# Designing a minibinder against a glycosyltransferase

A phenylalanine on a loop marks one end of this site on a glycosyltransferase from Enterobacteriaceae. The rest is largely a hydrophobic, helical surface bordered by lysines and arginines. The binder is a 75-residue minibinder with three helices. All structures are computed, and every verdict on binding is a prediction drawn from a modelled interface, not a measurement.

Target sequence: MNILHVTNTISEGGVESFLLQLLPQLNRHHKCSLFVLNKNKIDMASMFMNNGVPVIHNKYKSIYNPLVVLHLFGIAKNYDVIHSHLFPTQYYTAVLKLLFLFTNKKIKFVTTEHCTTNKRRRPLFKLIEKLVYSSYNKIIGVSDAATQNLKKWIDISDNKVVTIHNGIDIRSILSASSYSKATFGIPEEQFVLCMTARFFEQKDHSSLIKAMQFLPDNIVLLLIGSGNKFEESIKLCETLKLQNRIKFLGRRRDVYSIIKLADICILSTHYEGFPVSILEYFCAGKPVIATNVDGVNEMLDDSSLLCNPNDPHDLACKILNLSMDNNKMNKESERNRMIIEKYSLENMTENYLQIYECLFEQLK

Starting binder: SELEELRAQFLEFADKLEKRAARELDGEDLEEVRFFASLLRIYASVLIESRYDDRDYVRQVKRILSENIAWLDEN

Modelled complex:
């Protein structure tokens, strides 16, 4: 079976990392290729190709050039399954299906909904999206919230939509070396928070940085990641005079070892699909506090661990209360180690394979 | 004539959708609607007579287009 995945970019991001984990595994069973719309955002191209996944670049400069659909038509005719990720690829592949209706090609179309909402959930886009989502043979939501919100948005047959949760490489996290607090110049008596995330518009590092104002001086924060909001966040930290309590570590290759150092792991965010960072925290056995948004709140079933969005004071209260409750800390650590077993990369891969194999049998 | 009807529905929807968006949207939102309208016009321009296997899907597309055009006319 030949499978073409279609995405916007292969630079830094959650969907890009998701594809880098999934596609090599799928390629062990079928032939997988990746089409990338933005030929200027291709930092990860060698990683895909080194894992046996060919990368095909868009021939047009603009990712919104509608002639891209004709370029895709010429490529897609060689595949059994086309699998889109994100806007605008979801719109391109929907029209691509229409082009193939008048051919003898029997191609199946799949999409993955990576977020629980987006800015296009508005009336005029509903007319467009009824047409777009009707084109897919199968729609995969990365969380129950993603699936249910899509059903509320447009009328979709229940047999078209399935939840497949994101998975992680459990073994690589468990095998990572543990650091001591001394590695980062942190006194043993200090309490360590960490958040690992890109510094992009989706994440809310600002609320976490501000929350540090309300926390005791023995609580320190490690921020792992970079992005277009990185310098702005450093400036906020300086304005609030928190430089001695917040360490901006930038991009790290040893992320899992740093997560293992933390006492509590944080995800402060505006929206999510099913955040891999929380799965990484779970795998490291860390108590987690996160923003109460769709996709996140199905991972944490205790309101004392979920803070109000854009609310530094509530976030600080949740952190402080948990930090003073050793029994709760231990219970959360144990819970998180137990639940991660169902979110393995192997389980996620098998669920995607079952979708493709079911659709391929329908081609016969 | 089924292809001519489908082509006409796509062009009518694209035109009415873009006109409505120009009145109600601006910036990036308007450009995203224009992008989709352009995709529909490309599809309509390359639509050719050929055999197709998915008659149920074609019927569904025609129904959705008719409903969308009616909504735009009423609202």
């Amino acid at each position: 079976m030949n499978i073409l995945h279609v995405t916007n970019t292969i630079s830094e991001g959650g969907v890009e990392s998701f594809l880098l984990q999934l596609l090599p595994q799928l390629n062990r069973h079928h032939k997988c290729s990746l089409f990338v719309l933005n030929k200027n955002k291709i930092d990860m191209a060698s990683m895909f190709m080194n894992n046996g996944v060919p990368v095909i670049h868009n021939k047009y400069k603009s990712i919104y050039n509608p002639l891209v659909v004709l370029h895709l038509f010429g490529i897609a005719k060689n595949y059994d399954v086309i699998h889109s990720h994100l806007f605008p690829t979801q719109y391109y592949t929907a029209v691509l299906k229409l082009l193939f209706l008048f051919t003898n090609k029997k191609i199946k179309f799949v999409t993955t909904e990576h977020c629980t909402t987006n800015k296009r959930r508005r009336p005029l886009f509903k007319l467009i999206e009824k047409l777009v989502y009707s084109s897919y043979n199968k729609i995969i939501g990365v969380s129950d919230a993603a699936t249910q919100n899509l059903k509320k948005w447009i009328d979709i047959s229940d047999n078209k939509v399935v939840t497949i949760h994101n998975g992680i490489d459990i073994r690589s996290i468990l095998s990572a070396s543990s650091y001591s607090k001394a590695t980062f110049g942190i006194p043993e008596e200090q309490f360590v928070l960490c958040m690992t995330a890109r510094f992009f518009e989706q994440k809310d590092h600002s609320s976490l940085i501000k929350a540090m104002q309300f926390l005791p001086d023995n609580i320190v924060l490690l921020l792992i990641g970079s992005g277009n909001k990185f310098e702005e966040s450093i400036k906020l930290c300086e304005t609030l005079k928190l430089q001695n309590r917040i360490k901006f570590l930038g991009r790290r290759r040893d992320v899992y070892s740093i997560i293992k150092l933390a006492d509590i792991c944080i995800l402060s965010t505006h929206y999510e699909g099913f955040p891999v960072s929380i799965l990484e925290y779970f795998c490291a056995g860390k108590p987690v506090i996160a923003t109460n948004v769709d996709g996140v709140n199905e991972m944490l079933d205790d309101s004392s661990l979920l803070c109000n969005p854009n609310d530094p004071h509530d976030l600080a209260c949740k952190i402080l209360n948990l930090s003073m409750d050793n029994n709760k800390m231990n219970k959360e650590s144990e819970r998180n180690r137990m639940i991660i077993e169902k979110y393995s990369l192997e389980n996620m891969t098998e669920n995607y394979l079952q979708i493709y194999e079911c659709l391929f049998e329908q081609l016969k | 004539s089924e292809l001519e009807e489908l082509r006409a529905q796509f062009l009518e929807f694209a035109d009415k959708l873009e006109k409505r968006a120009a009145r109600e949207l601006d910036g990036e939102d308007l450009e995203e609607v224009r992008f989709f309208a352009s995709l529909l016009r490309i599809y309509a321009s390359v639509l050719i007579e050929s055999r197709y296997d998915d008659r149920d899907y074609v019927r569904q597309v025609k129904r959705i287009l008719s409903e969308n055009i009616a909504w735009l006319d009423e609202n």

The binder's second helix lies across the target's P66, Y91 and Y92, while its first and third helices reach L98, L127 and their neighbours. Every substitution is in the binder, and each variant is built from and compared with the incumbent, the best design so far.

## L3M + E49D

Imagine a variant that differs from the starting design only by L3M + E49D. How would its predicted affinity compare?

It is higher, and this variant becomes the incumbent. In the binder's first helix, methionine rests against the target's F102 just as leucine did. Loop position 49 makes no lasting target contact as either glutamate or aspartate. Flexible methionine may settle more comfortably against the aromatic ring, but the contacts do not explain the gain or show which substitution supplies it.

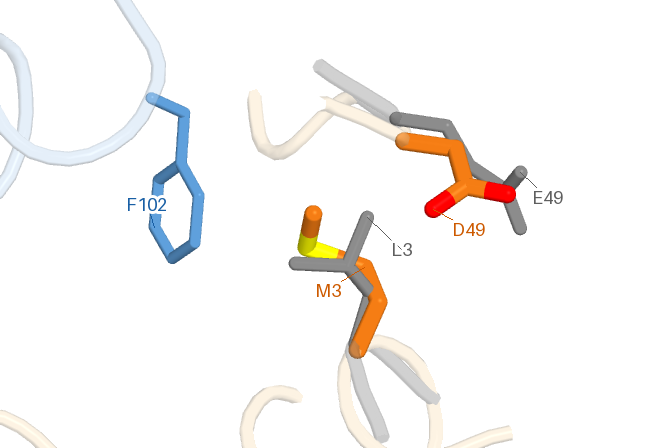
L3M + E49D near the target's F102, with old side chains in gray, new ones in orange and target residues in blue. Each close-up shows one of several predicted models, with close polar atoms joined by dashes; the text goes by what most predictions agree on, which may be fewer bonds.

## L39F + R51Y + Y57H

Would L39F + R51Y + Y57H be expected to mature affinity?

No, predicted affinity erodes sharply, and the incumbent stays. The variant cannot be placed reliably on the target, so only the old contacts are informative. The binder's L39, in the second helix, nestles among the target's P66, V69, Y91, Y92 and V95. Its Y57, in the third, spans the target's K97, L98, L101, S134 and S135, while loop residue R51 only grazes the surface. Phenylalanine could crowd the first patch and histidine underfill the second, but these effects cannot be separated here.

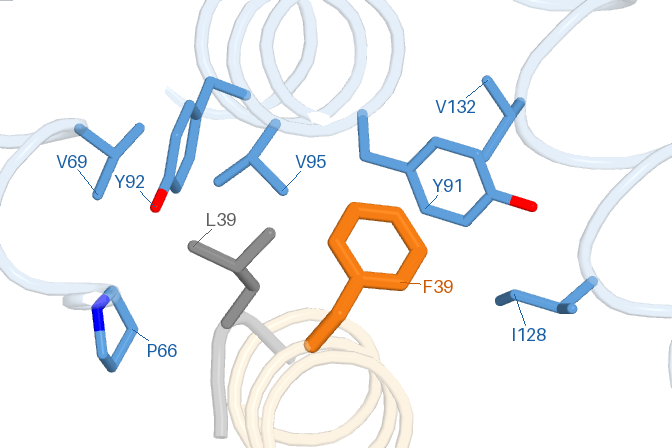
L39F beside the target's P66, V69, Y91, Y92 and V95.

## Y57V

How would you characterise the impact of Y57V on the modelled bound state?

It is strongly destabilised, and the substitution is dropped. Of the tyrosine's target partners, valine keeps only L101. The binder's V61 and I64, farther along the same helix, also lose the target's L131, and I64 loses K130. A new contact between binder L17 and target L124 does not compensate. Valine probably lacks both the reach and the polar tip to engage this mixed patch, leaving the third helix less well seated.

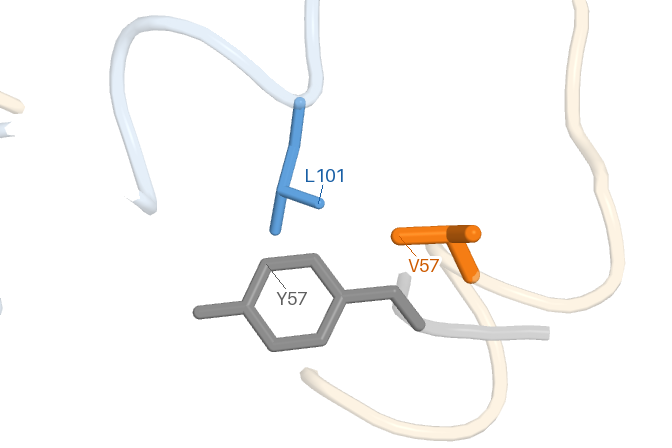
Y57V beside the target's L101, with the old binder laid onto the new pose.

## L39M

Does L39M raise predicted binding?

It doesn't; it lowers it greatly, and leucine stays. No dependable bound arrangement emerges, even though this is the only substitution. Methionine is hydrophobic and similar in size to leucine, but unbranched and more flexible. The hollow formed by the target's P66, V69, Y91, Y92 and V95 therefore seems to select for shape as well as hydrophobicity.

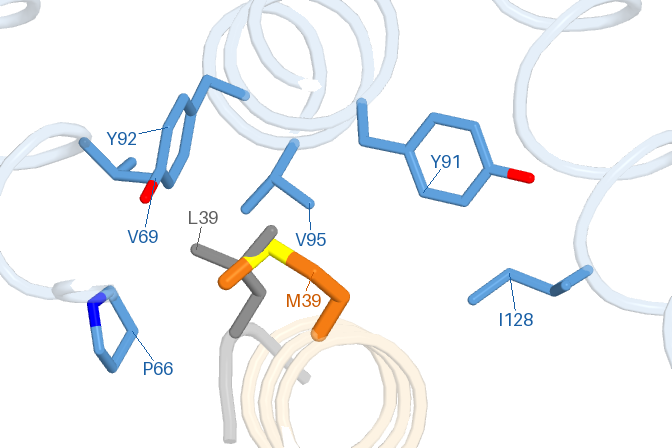
L39M among the target's P66, V69, Y91, Y92 and V95.

## A21L + L47I

Suppose the incumbent acquires A21L + L47I. How would its predicted affinity compare?

It is much lower, so neither substitution is kept. In the binder's first helix, L21 presses against the target's L124, which alanine only brushed. In the loop, I47 retains leucine's contact with the target's F102. The surroundings shift, however: the binder's F13, L25 and D29 gain contacts, while its R20, F36 and S50 lose the target's L124, L131 and F102, respectively. Added bulk or altered branching may disturb the fit, but the contacts give no clear reason for so large a loss.

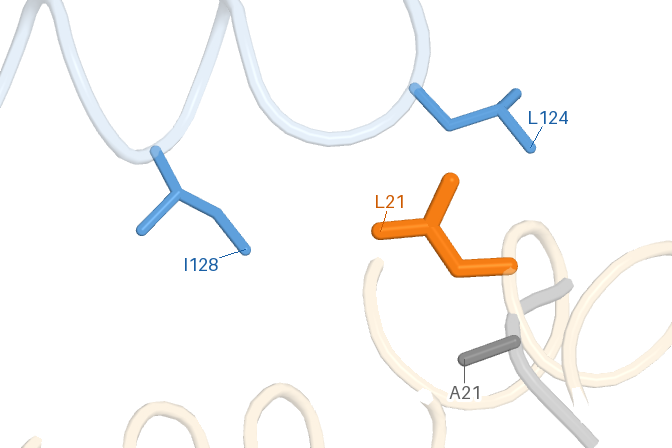
A21L beside the target's L124 and I128.

## L40Y + I48V + Y57N

Would L40Y + I48V + Y57N count as affinity-maturing in the predictions?

No, it erodes predicted affinity, and the incumbent stands. The binder's Y40, in the second helix, meets the target's V95 and L131, whereas leucine only skimmed L131. Loop position 48 loses its faint contact with the target's F102, and N57 hardly reaches the target's K97 and L101. The binder's F13 and L65 pick up target L131 as its V61 lets go. Given the Y57V result, shortening position 57 is a plausible cause, perhaps partly offset by the new ring at 40.

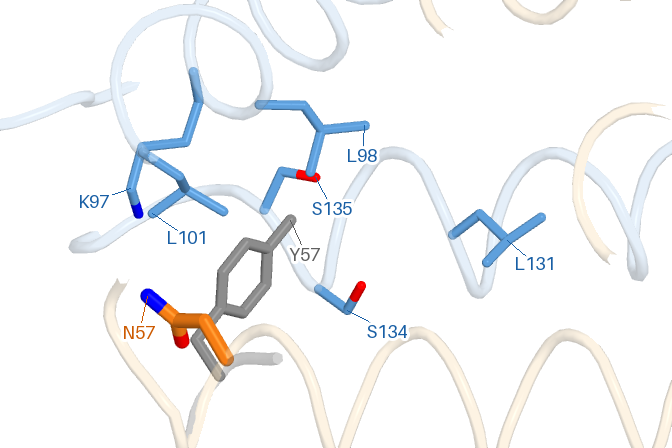
Y57N near the target's K97, L98, L101, L131, S134 and S135.

## F35A + N68V

What does F35A + N68V do to the modelled bound state?

It destabilises it severely, and the variant is set aside with no trustworthy placement on the target. The binder's F35, in the second helix, sits among the target's Y64, F87, P88, Y91 and Y92, a ring-rich cluster that alanine cannot fill. Its N68, in the third helix, hydrogen-bonds to the target's K130 and the backbone of L127, which a valine side chain cannot do. Either loss could account for the result.

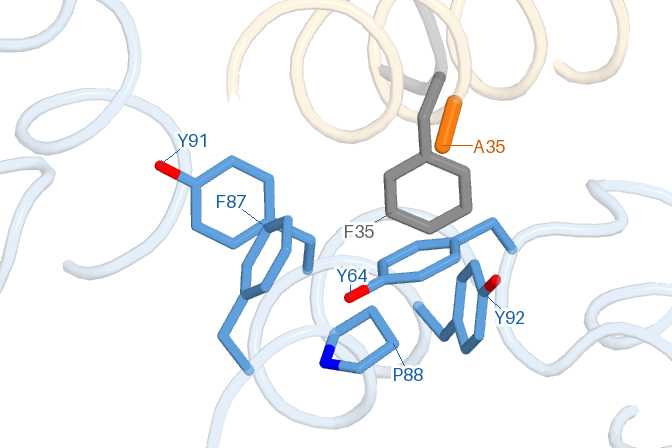
F35A beside the target's Y64, F87, P88, Y91 and Y92.

## F36Y + L39M + N68F

Is F36Y + L39M + N68F predicted to raise binding?

It isn't; predicted binding falls steeply, the position of the binder becomes uncertain, and the incumbent remains. The binder's F36 lies against the target's Y91, I128, L131 and V132, a mostly nonpolar setting that may not suit an added hydroxyl. N68F removes a hydrogen-bonding side chain. Yet L39M already causes a comparable loss alone, so this variant says little about its two companions.

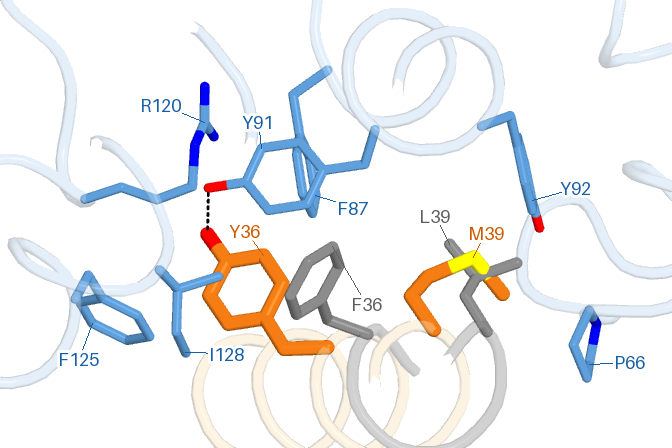
F36Y + L39M near the target's P66, F87, Y91, Y92, R120, F125 and I128.

## M3L + F10W

Picture the incumbent with M3L + F10W. Where would its predicted affinity stand?

Far lower, so both substitutions are discarded. The complex is too uncertain for new contacts to be read. M3L restores the starting residue opposite the target's F102, while F10W enlarges the first-helix side chain that meets the target's L98. Since the starting design binds in the model with leucine at 3, crowding by tryptophan is the likelier cause, though it is not tested alone.

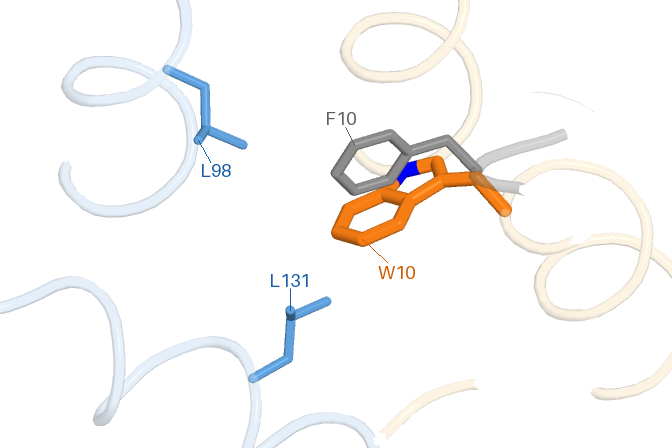
F10W near the target's L98 and L131.

## F10M

Would F10M be considered an affinity-maturing substitution?

Yes, it matures predicted affinity, and this variant is the new incumbent. Methionine preserves the contact with the target's L98. Elsewhere, the binder's D54 gains a salt bridge to the target's K97, and its Y52 loses contact with the target's F102. A slimmer, more pliable side chain may let the neighbouring loop settle differently. The gain belongs to F10M, although its mechanism is an inference.

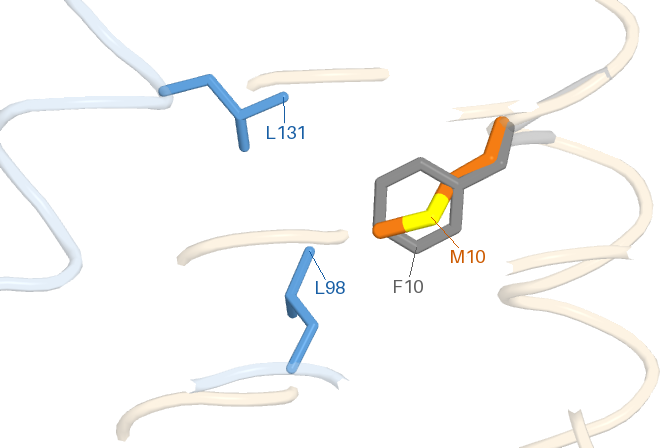
F10M near the target's L98 and L131.

## E32D + D54E + N68R

How does the modelled bound state respond to E32D + D54E + N68R?

It is heavily destabilised, and none of these is carried forward. In the binder's second helix, the shorter D32 keeps the target's F87, F125 and K119 but loses the salt bridge to R120. In the loop, E54 touches the target's L101 instead of pairing with K97. R68 gives up the hydrogen bond to the target's L127 backbone and puts positive charge near its K130. The salt bridge from binder D53 to target K106 also disappears. Lost charge pairs and added repulsion probably act together.

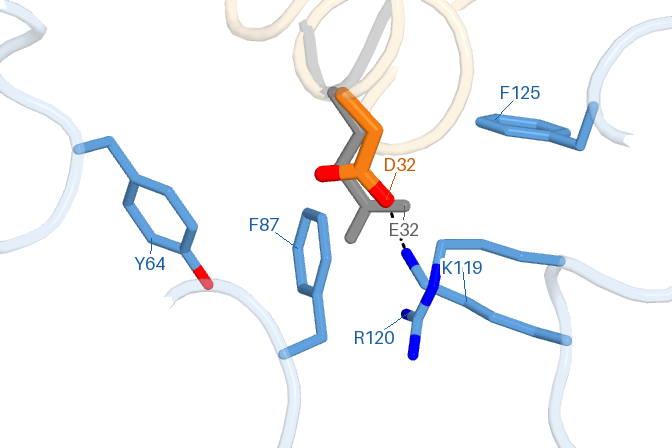
E32D beside the target's Y64, F87, K119, R120 and F125.

## F35W + L47Q + I48R

Does F35W + L47Q + I48R increase predicted binding?

It does, and the variant takes over as incumbent. The binder's W35 keeps all of phenylalanine's target partners, adds P66 and hydrogen-bonds to Y92. In the loop, Q47 still touches the target's F102, while R48 gives up that contact and finds no stable replacement. A few other contacts lapse, including the salt bridge from binder E32 to target R120. Tryptophan's broad ring and NH group offer an attractive explanation, but the loop substitutions may share the credit.

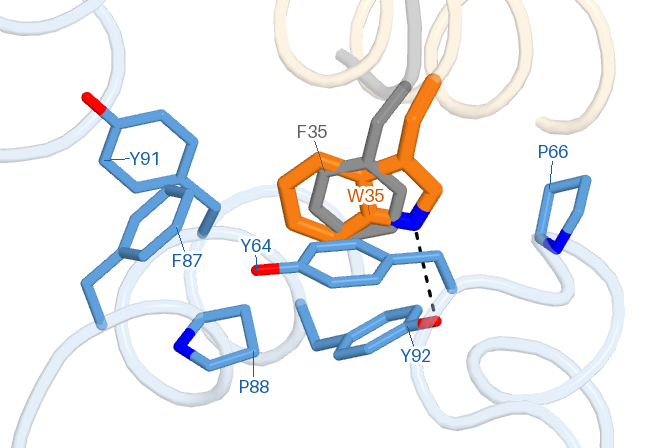
F35W among the target's Y64, P66, F87, P88, Y91 and Y92.

## S50G + Y52V + Y57E

Imagine adding S50G + Y52V + Y57E to the incumbent. How would predicted affinity compare?

It is roughly unchanged, and the incumbent is retained. The binder's E57 trades tyrosine's broad coverage for a salt bridge to the target's K97 and a hydrogen bond to N137, while still touching L101. In the loop, G50 forms a backbone hydrogen bond with the target's F102, and V52 now leans on that ring. The binder's R48 gains the target's L99, F102 and T103, as its Y43 and Q47 lose F102. Charge pairing and a rearranged loop may together replace what tyrosine provided.

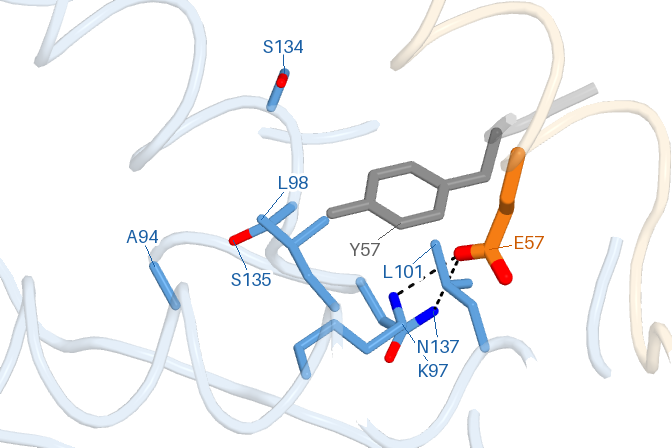
Y57E near the target's A94, K97, L98, L101, S134, S135 and N137.

## I42V

Would I42V be expected to mature affinity?

No, predicted affinity stays about flat, and isoleucine is kept. In the binder's second helix, valine holds the target's P66 and L70 but no longer reaches L67. Binder W35 also loses target P66, and binder N68 loses its hydrogen bond to target K130. These contacts appear dispensable here, perhaps because valine preserves the branched, hydrophobic shape.

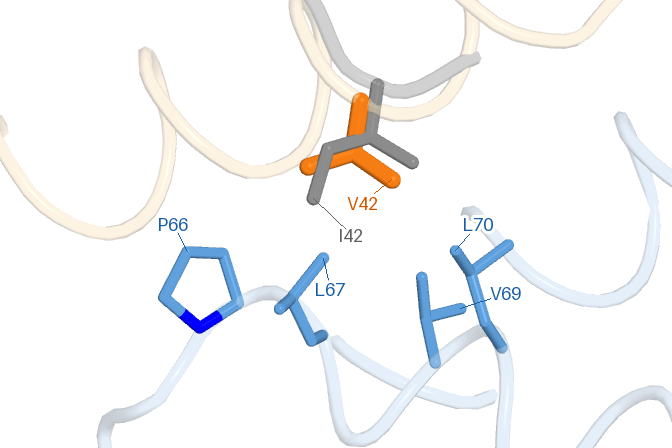
I42V beside the target's P66, L67, V69 and L70.

## The resulting design

The best design overall carries L3M + F10M + F35W + L47Q + I48R + E49D. It is predicted to bind far better than the start, with a confidently modelled interface.

Final binder: SEMEELRAQMLEFADKLEKRAARELDGEDLEEVRWFASLLRIYASVQRDSRYDDRDYVRQVKRILSENIAWLDEN

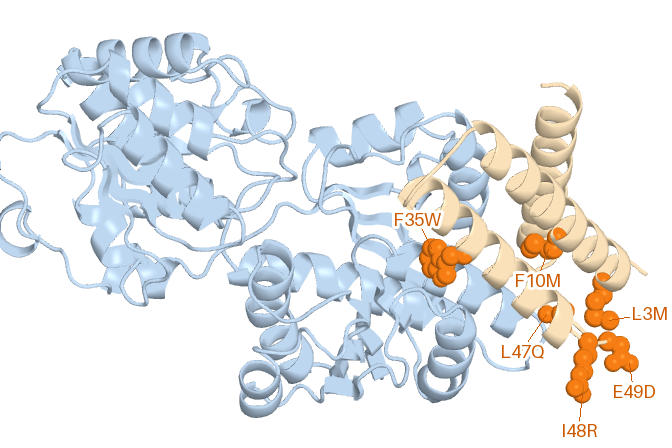
The final complex, with the target in pale blue, the binder in pale orange and side chains that differ from the start as orange spheres.

## What this target wants from a binder

The predictions favor a second helix with a large aromatic at 35, tryptophan in the best design, facing the target's Y64, F87, Y91 and Y92. Beside it they favor leucine at 39, where even methionine is costly. The binder's F36 covers the neighbouring hydrophobic patch, and position 42 accepts isoleucine or valine.

In the first helix, they favor methionine over phenylalanine at 10, against the target's L98. In the third, position 57 appears to need reach and a polar end: tyrosine serves, and glutamate holds level when accompanied by loop substitutions. Variants with shorter side chains there fare worse.

Around the rim, the best design pairs its acidic E28, D29, E32, D53 and E67 with target lysines and an arginine, and keeps N68 hydrogen-bonded to the target's L127 backbone. The clearest substitutions to avoid are L39M and Y57V. Evidence from combined substitutions also argues, less firmly, against tryptophan at 10, a small residue at 35 and positive charge near the target's K130.